Biochemist: How does a binder grip a helical surface where small alanines and greasy side chains lie right beside charged ones? That is the problem posed by this site on a response regulator/TPR domain protein from Pseudomonas syringae.

The target sequence is: MMKSVASMTDDPAILEASKAAVDFNLQGVRSYKAGNLPEAQAFFRSALGLQPKNISIVLNMVQSLLHPGQNLGQAAIDECRASLTTLGKIPDSDARYERYQKLRERAFGA

The starting nanobody is: QVQLQESGGGLVQAGGSLRLSCAASGITISTNYMAWYRQTPGKQRERIAIIAIDGPTQYVDSVKGRFTISRDDAKNTMYLQMNSLIPEDTAVYYCNLIRTRRGSATEFWGRGTQVTVSS

In silico complex, binder last:
Amino acid sequence: MMKSVASMTDDPAILEASKAAVDFNLQGVRSYKAGNLPEAQAFFRSALGLQPKNISIVLNMVQSLLHPGQNLGQAAIDECRASLTTLGKIPDSDARYERYQKLRERAFGA
Amino acid sequence: QVQLQESGGGLVQAGGSLRLSCAASGITISTNYMAWYRQTPGKQRERIAIIAIDGPTQYVDSVKGRFTISRDDAKNTMYLQMNSLIPEDTAVYYCNLIRTRRGSATEFWGRGTQVTVSS
């Protein structure tokens, strides 16, 4: 078997977990656009169980929890903070950096 | 050791139903992602259903509405209820468990069970 930098992404277990995370995230996005925030959050949570440090999925989850169309309780704030803490700092060169900063500022307050 | 054992396969006429079981030992299914795959000769193994830790499920379009993945955490067993079977469902069906730790993943597989759907 030929080994390369891409071989880390070709690990069968990692590849399958990544595909499943993408599938759950897509369902979360569909539910979010349909206005079903609890369902969207459940799908994003399922995706994060497979890829807890996926930038896009963490940001989707946080956005859904902070959505102005639902009552924002301490449990939702705590979950946002936990998810962002698990993700950690992202590179300021990442295309999602501005979205990340805005959502982080909202989750951790002024 | 982790062991996944499928059962419930067999020969069935088109339009019929089967229920597959996957009994797990050496690992708890309730804290892991579980899936069903199938494979026909000469083709790649295909994931057809997955159930997440908290219960959300995902299906490929070819089985959606006909197949139902579920689990019984008390029996440490996953199921696939297959209804309205068609000859194209003929395959070896595999139980799969995905365990993730610290951003890595490990897959466990059963030996498979044959499902044959006659026209």

Structural biologist: It has to cover the nonpolar patches while accommodating the charges. All structures and outcomes here are computed, and none has been checked by experiment. Numbering runs sequentially along each chain, without an antibody scheme. In the starting model, the binder's CDR1 and CDR2 loops gather around target F24, CDR3 lies over target A13 to A17, and framework Y37 and R47 meet the target's acids. Each trial is compared with the reference, the best design so far.

Biochemist: Take the binder's CDR2 first. What does P to K at position 56 do?

Structural biologist: Predicted binding is weaker. The proline rests against target A42, F43 and S46, whereas the lysine variant has no reliable pose. A long, charged side chain may suit that shallow patch less than a compact ring does.

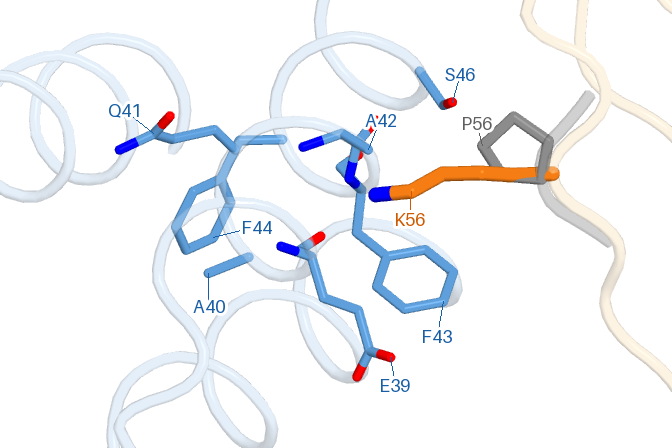
P to K at position 56, overlaid on the earlier pose near target A42, F43 and S46, with the old side chain gray, the new one orange and target residues blue. Throughout, dashed lines are the polar contacts of just the one model drawn; a bond that most other predictions lack is treated as absent in the text.

Biochemist: And Y to L at position 33, in CDR1?

Structural biologist: That gives a poorer predicted binder. Tyrosine spans target F24, S46, G49 and L50 and hydrogen bonds to the S46 backbone. With leucine the complex is uncertain, which suggests that being hydrophobic is not enough here.

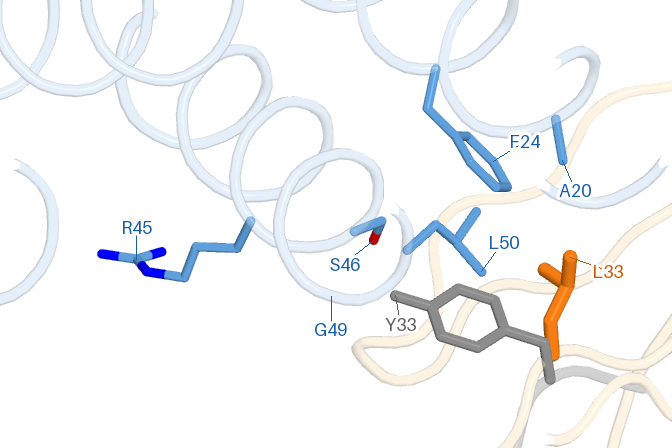
Y to L at position 33, with target F24, S46, G49 and L50.

Biochemist: What about Y to F at position 33?

Structural biologist: Predicted affinity is essentially unchanged, so the reference stays. Phenylalanine covers the same four target residues without the hydrogen bond, while binder P56 loses touch with target S46. The ring appears to matter more than its hydroxyl.

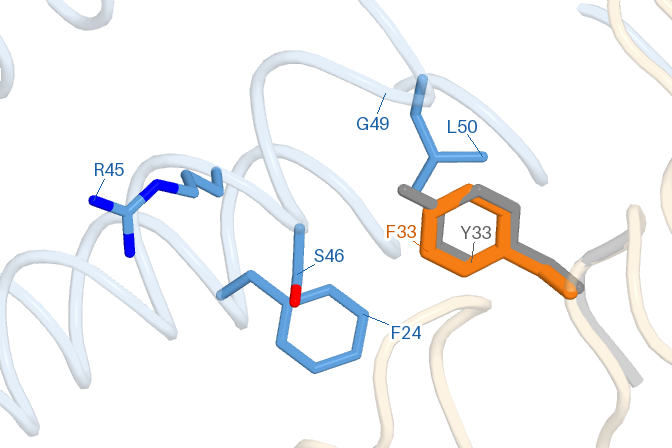
Y to F at position 33, near target F24, S46, G49 and L50.

Biochemist: How does I to E at position 50, in CDR2, fare?

Structural biologist: It lowers predicted affinity. Isoleucine leans on target F24, and the glutamate variant cannot be placed with confidence. Burying a carboxylate against an aromatic face, near target D23, would plausibly be costly.

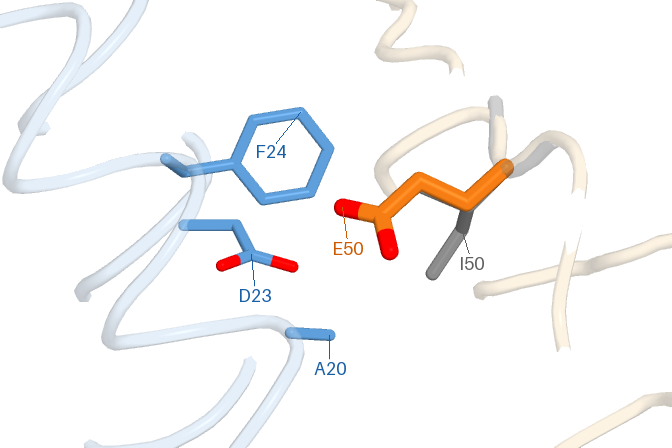
I to E at position 50, overlaid on the earlier pose by target A20, D23 and F24.

Biochemist: Suppose we take Y to V at position 33.

Structural biologist: Binding is predicted to be weaker, with no dependable pose. Valine is probably too short to bridge target F24 and L50 as the ring does.

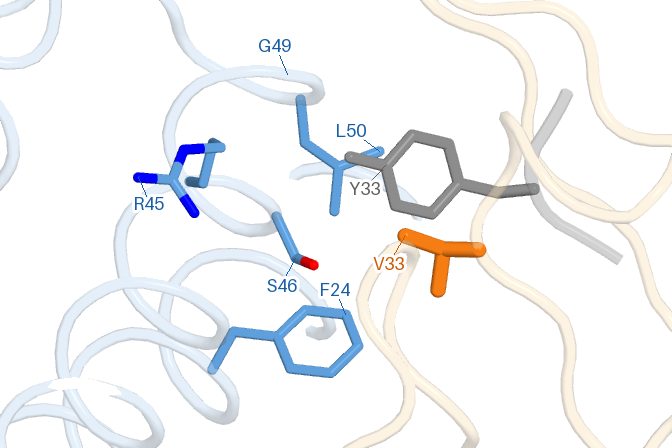
Y to V at position 33, beside target F24, S46 and L50.

Biochemist: In CDR3, what comes of E to K at position 107?

Structural biologist: The variant is a poorer predicted binder. The glutamate touches target A13 and sits close to the like charge of target E16, so reversing it looks attractive. Yet no trustworthy pose emerges, and the contacts do not explain why.

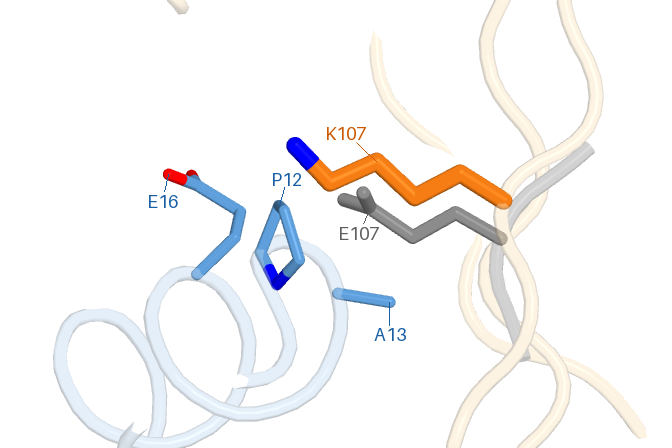
E to K at position 107, with target P12, A13 and E16.

Biochemist: Back in CDR2, what about P to I at position 56?

Structural biologist: Predicted affinity drops, and the pose is uncertain. Since an uncharged replacement also fares worse, proline's fit against target A42 and F43, or its restraint of the loop, may be what counts.

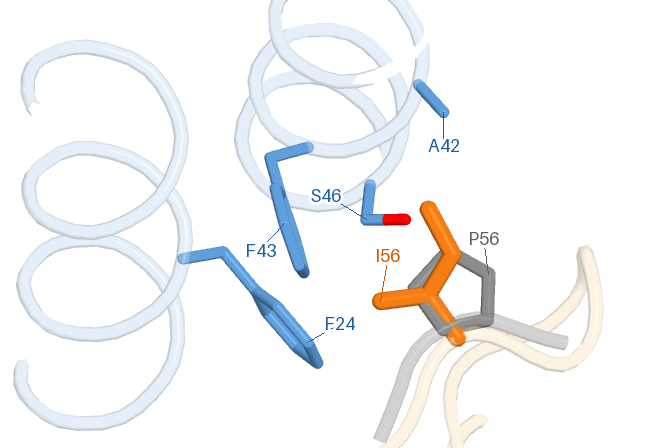
P to I at position 56, overlaid on the earlier pose by target A42, F43 and S46.

Biochemist: And Y to S at position 33?

Structural biologist: Weaker predicted binding, without a settled pose. Serine offers a hydroxyl but presumably leaves bare the target surface that the ring covers.

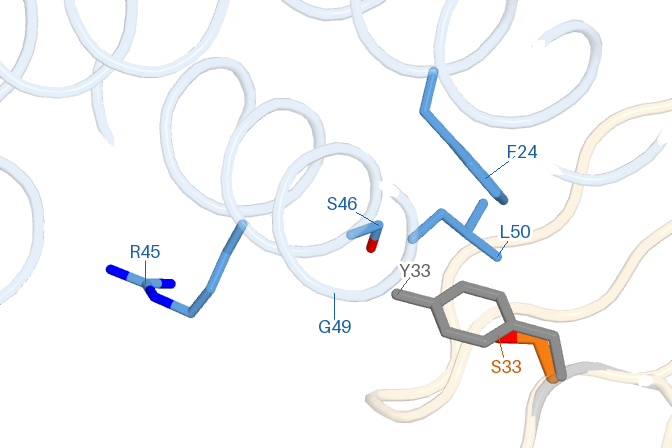
Y to S at position 33, overlaid on the earlier pose by target F24, S46 and L50.

Biochemist: How about Y to W at position 33?

Structural biologist: This is a poorer predicted binder too, and its placement is doubtful. Tryptophan is aromatic, but its double ring may be too bulky for the space between target F24 and L50.

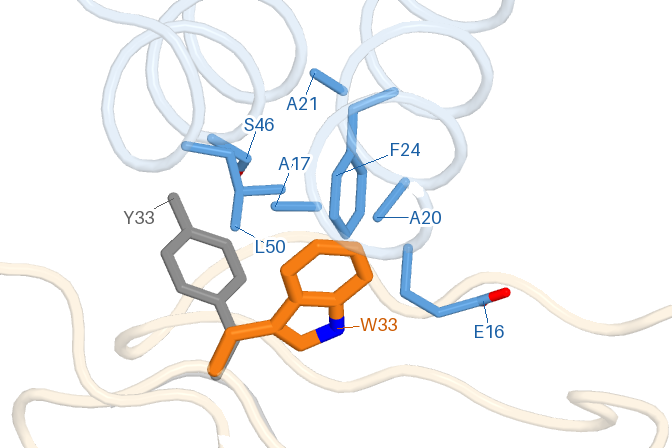
Y to W at position 33, overlaid on the earlier pose by target A20, F24 and L50.

Biochemist: What happens with T to V at position 100, in CDR3?

Structural biologist: Predicted binding is stronger, and this becomes the reference. Threonine only grazes target G49 and L50, while valine settles against L50. Trading a hydroxyl for a methyl keeps the shape and probably gives that leucine a better partner.

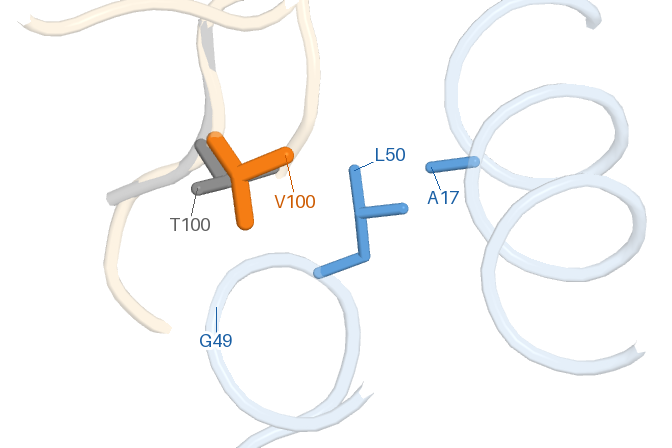
T to V at position 100, with target A17, G49 and L50.

Biochemist: On that background, what does I to T at position 50 do?

Structural biologist: Predicted affinity is far lower, and there is no convincing pose. Threonine keeps isoleucine's branching but is smaller and polar. Together with the glutamate trial, this suggests that target F24 needs nonpolar cover from this position.

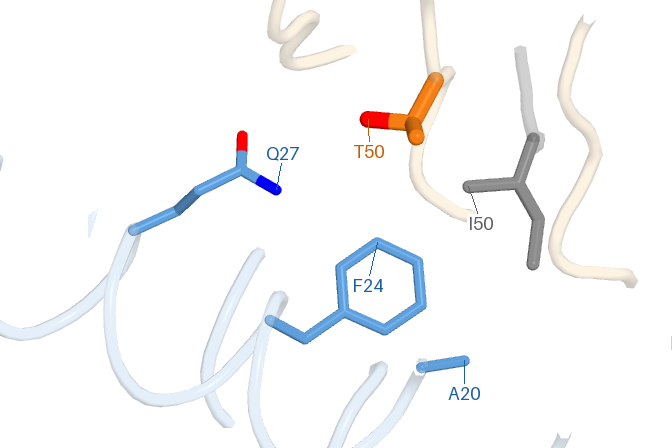
I to T at position 50, near target A20, F24 and Q27.

Biochemist: And Q to L at position 58, also in CDR2?

Structural biologist: It makes a much better predicted binder and is carried forward. In the reference, glutamine lies against target D23 and Q27. Leucine keeps both contacts and adds target F24 and F43, so it likely extends the hydrophobic core of the interface over both rings.

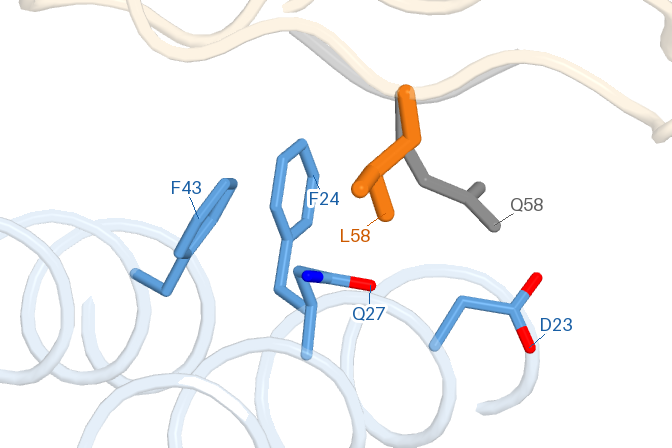
Q to L at position 58, with target D23, F24, Q27 and F43.

Biochemist: What about E to L at position 107?

Structural biologist: Predicted affinity is higher, so the reference takes this mutation too. Leucine still touches target A13 and E16, without the like charge. Binder Y37 regains packing against E16 and R47 regains its salt bridge to it, although binder I98 loses target E16 and A17. Relief of repulsion may help, but given the lysine result, a neutral side chain seems to matter as well.

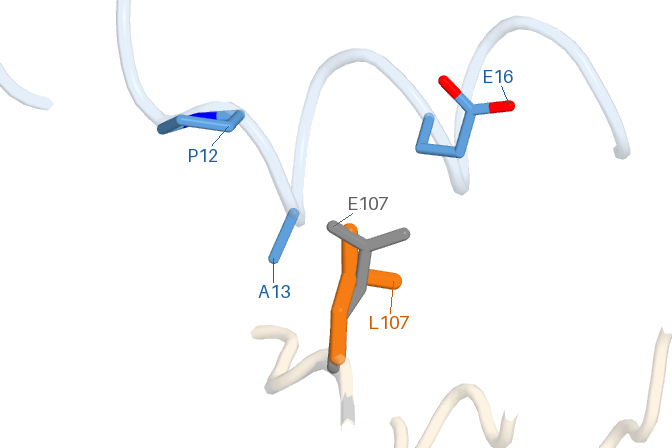
E to L at position 107, beside target P12, A13 and E16.

Biochemist: What does D to E at position 54, in CDR2, change?

Structural biologist: Predicted binding holds about level, and the mutation is not kept. Aspartate brushes target R45, and glutamate brushes R45 and S46. The extra length yields no salt bridge at this edge of the interface.

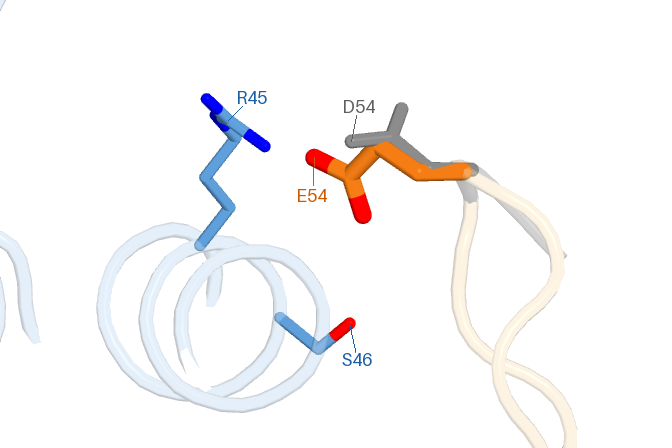
D to E at position 54, with target R45 and S46.

Biochemist: And L to K at position 58?

Structural biologist: That weakens predicted binding. Lysine stays against target D23 and Q27 but gives up F24 and F43, while binder P56 picks up target S46. Even with an acid nearby, covering the two phenylalanines appears to be worth more than a positive charge.

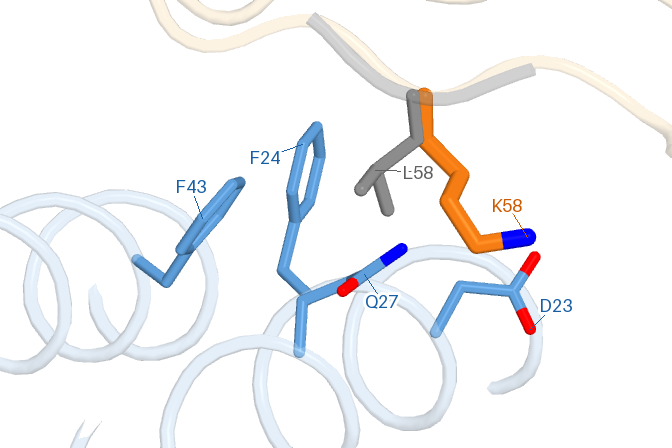
L to K at position 58, near target D23, F24, Q27 and F43.

Biochemist: How does L to Y at position 107 turn out?

Structural biologist: Predicted affinity falls. Tyrosine keeps target A13 but loses E16, and binder Y37 also stops packing against E16. The larger ring seems to fit this corner less well than leucine.

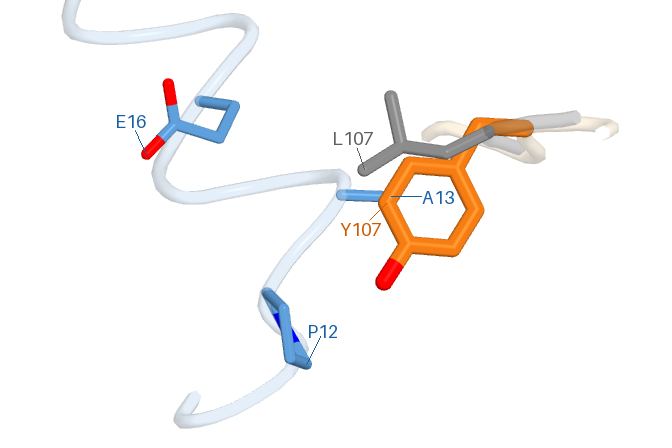
L to Y at position 107, with target P12, A13 and E16.

Biochemist: Nearby in CDR3, what about A to Y at position 105?

Structural biologist: It is neither a better nor a poorer predicted binder, so alanine stays. Tyrosine keeps alanine's contacts with target A13 and I14, adds A17 and L50, and hydrogen bonds to the L50 backbone. Binder L107 also reaches target P12, but binder V100 loses L50, so the gains may be offset.

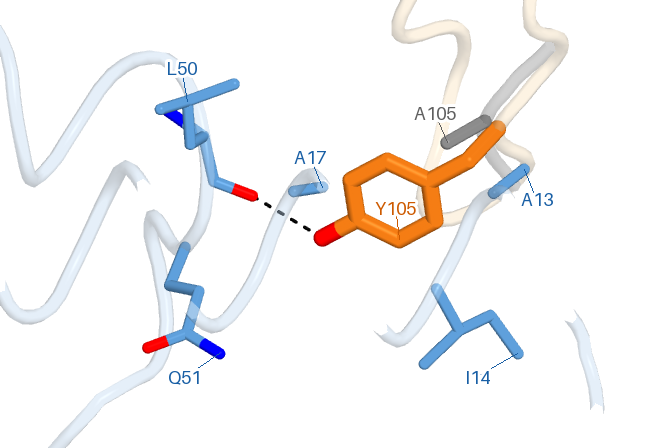
A to Y at position 105, with target A13, I14, A17 and L50.

Biochemist: And Y to M at position 33?

Structural biologist: Binding is predicted to be weaker. Methionine reaches target F24 and L50 but loses S46, G49 and the hydrogen bond. Since phenylalanine manages without that bond, the missing flat surface is the likelier cause.

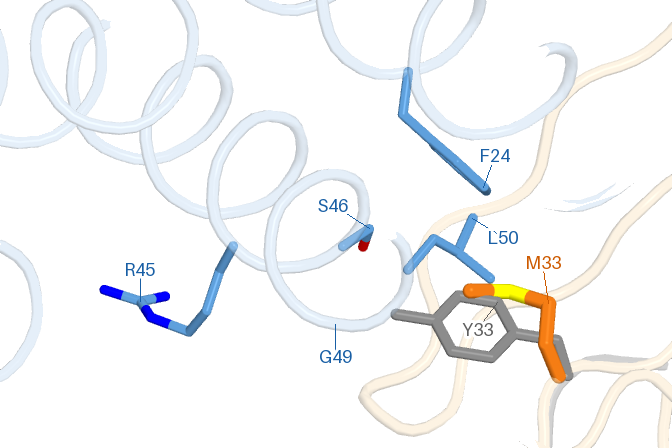
Y to M at position 33, near target F24, S46, G49 and L50.

Biochemist: What comes of V to N at position 100?

Structural biologist: Predicted affinity is about the same, and valine is retained. Asparagine still lies against target L50 and adds hydrogen bonds to the G49 and L50 backbone. A polar group seems acceptable here when it finds partners.

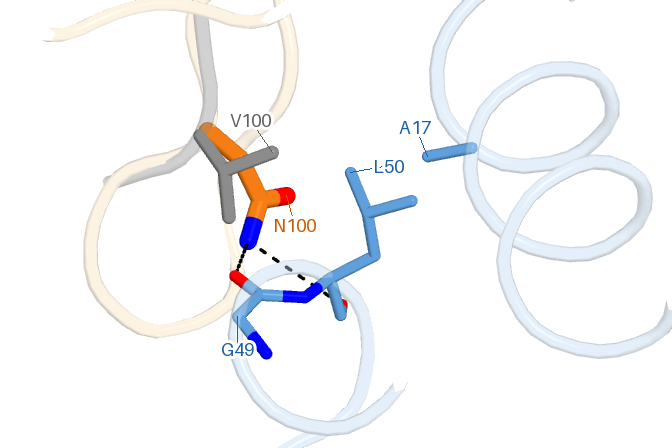
V to N at position 100, with target A17, G49 and L50.

Biochemist: Which design comes out best overall?

Structural biologist: The one combining T to V at position 100, Q to L at position 58 and E to L at position 107. Its predicted binding is far stronger than the starting design's, and its interface is modelled with confidence.

Its sequence is: QVQLQESGGGLVQAGGSLRLSCAASGITISTNYMAWYRQTPGKQRERIAIIAIDGPTLYVDSVKGRFTISRDDAKNTMYLQMNSLIPEDTAVYYCNLIRVRRGSATLFWGRGTQVTVSS

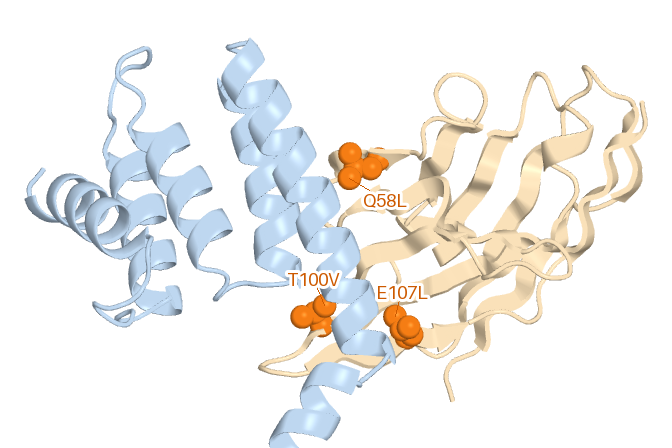
The final complex, with the target pale blue, the binder pale orange and the changed side chains as orange spheres.

Biochemist: So what does this target want from a binder?

Structural biologist: The predictions favor nonpolar cover around target F24, F43 and L50. On the binder, that means a single aromatic ring at 33, isoleucine at 50, proline at 56 and leucine at 58. Position 100 can take valine, or asparagine that bonds to the target backbone. Leucine suits 107, beside target E16, while binder Y37 and R47 supply the polar contacts to E16 and, for R47, D23, though neither is varied here. Positions 54 and 105 tolerate the changes tried, without gain.

The predictions argue against polar residues at 50, smaller, nonaromatic or bulkier ones at 33, tyrosine at 107, and lysine at 56, 58 or 107, even where a target acid lies close by.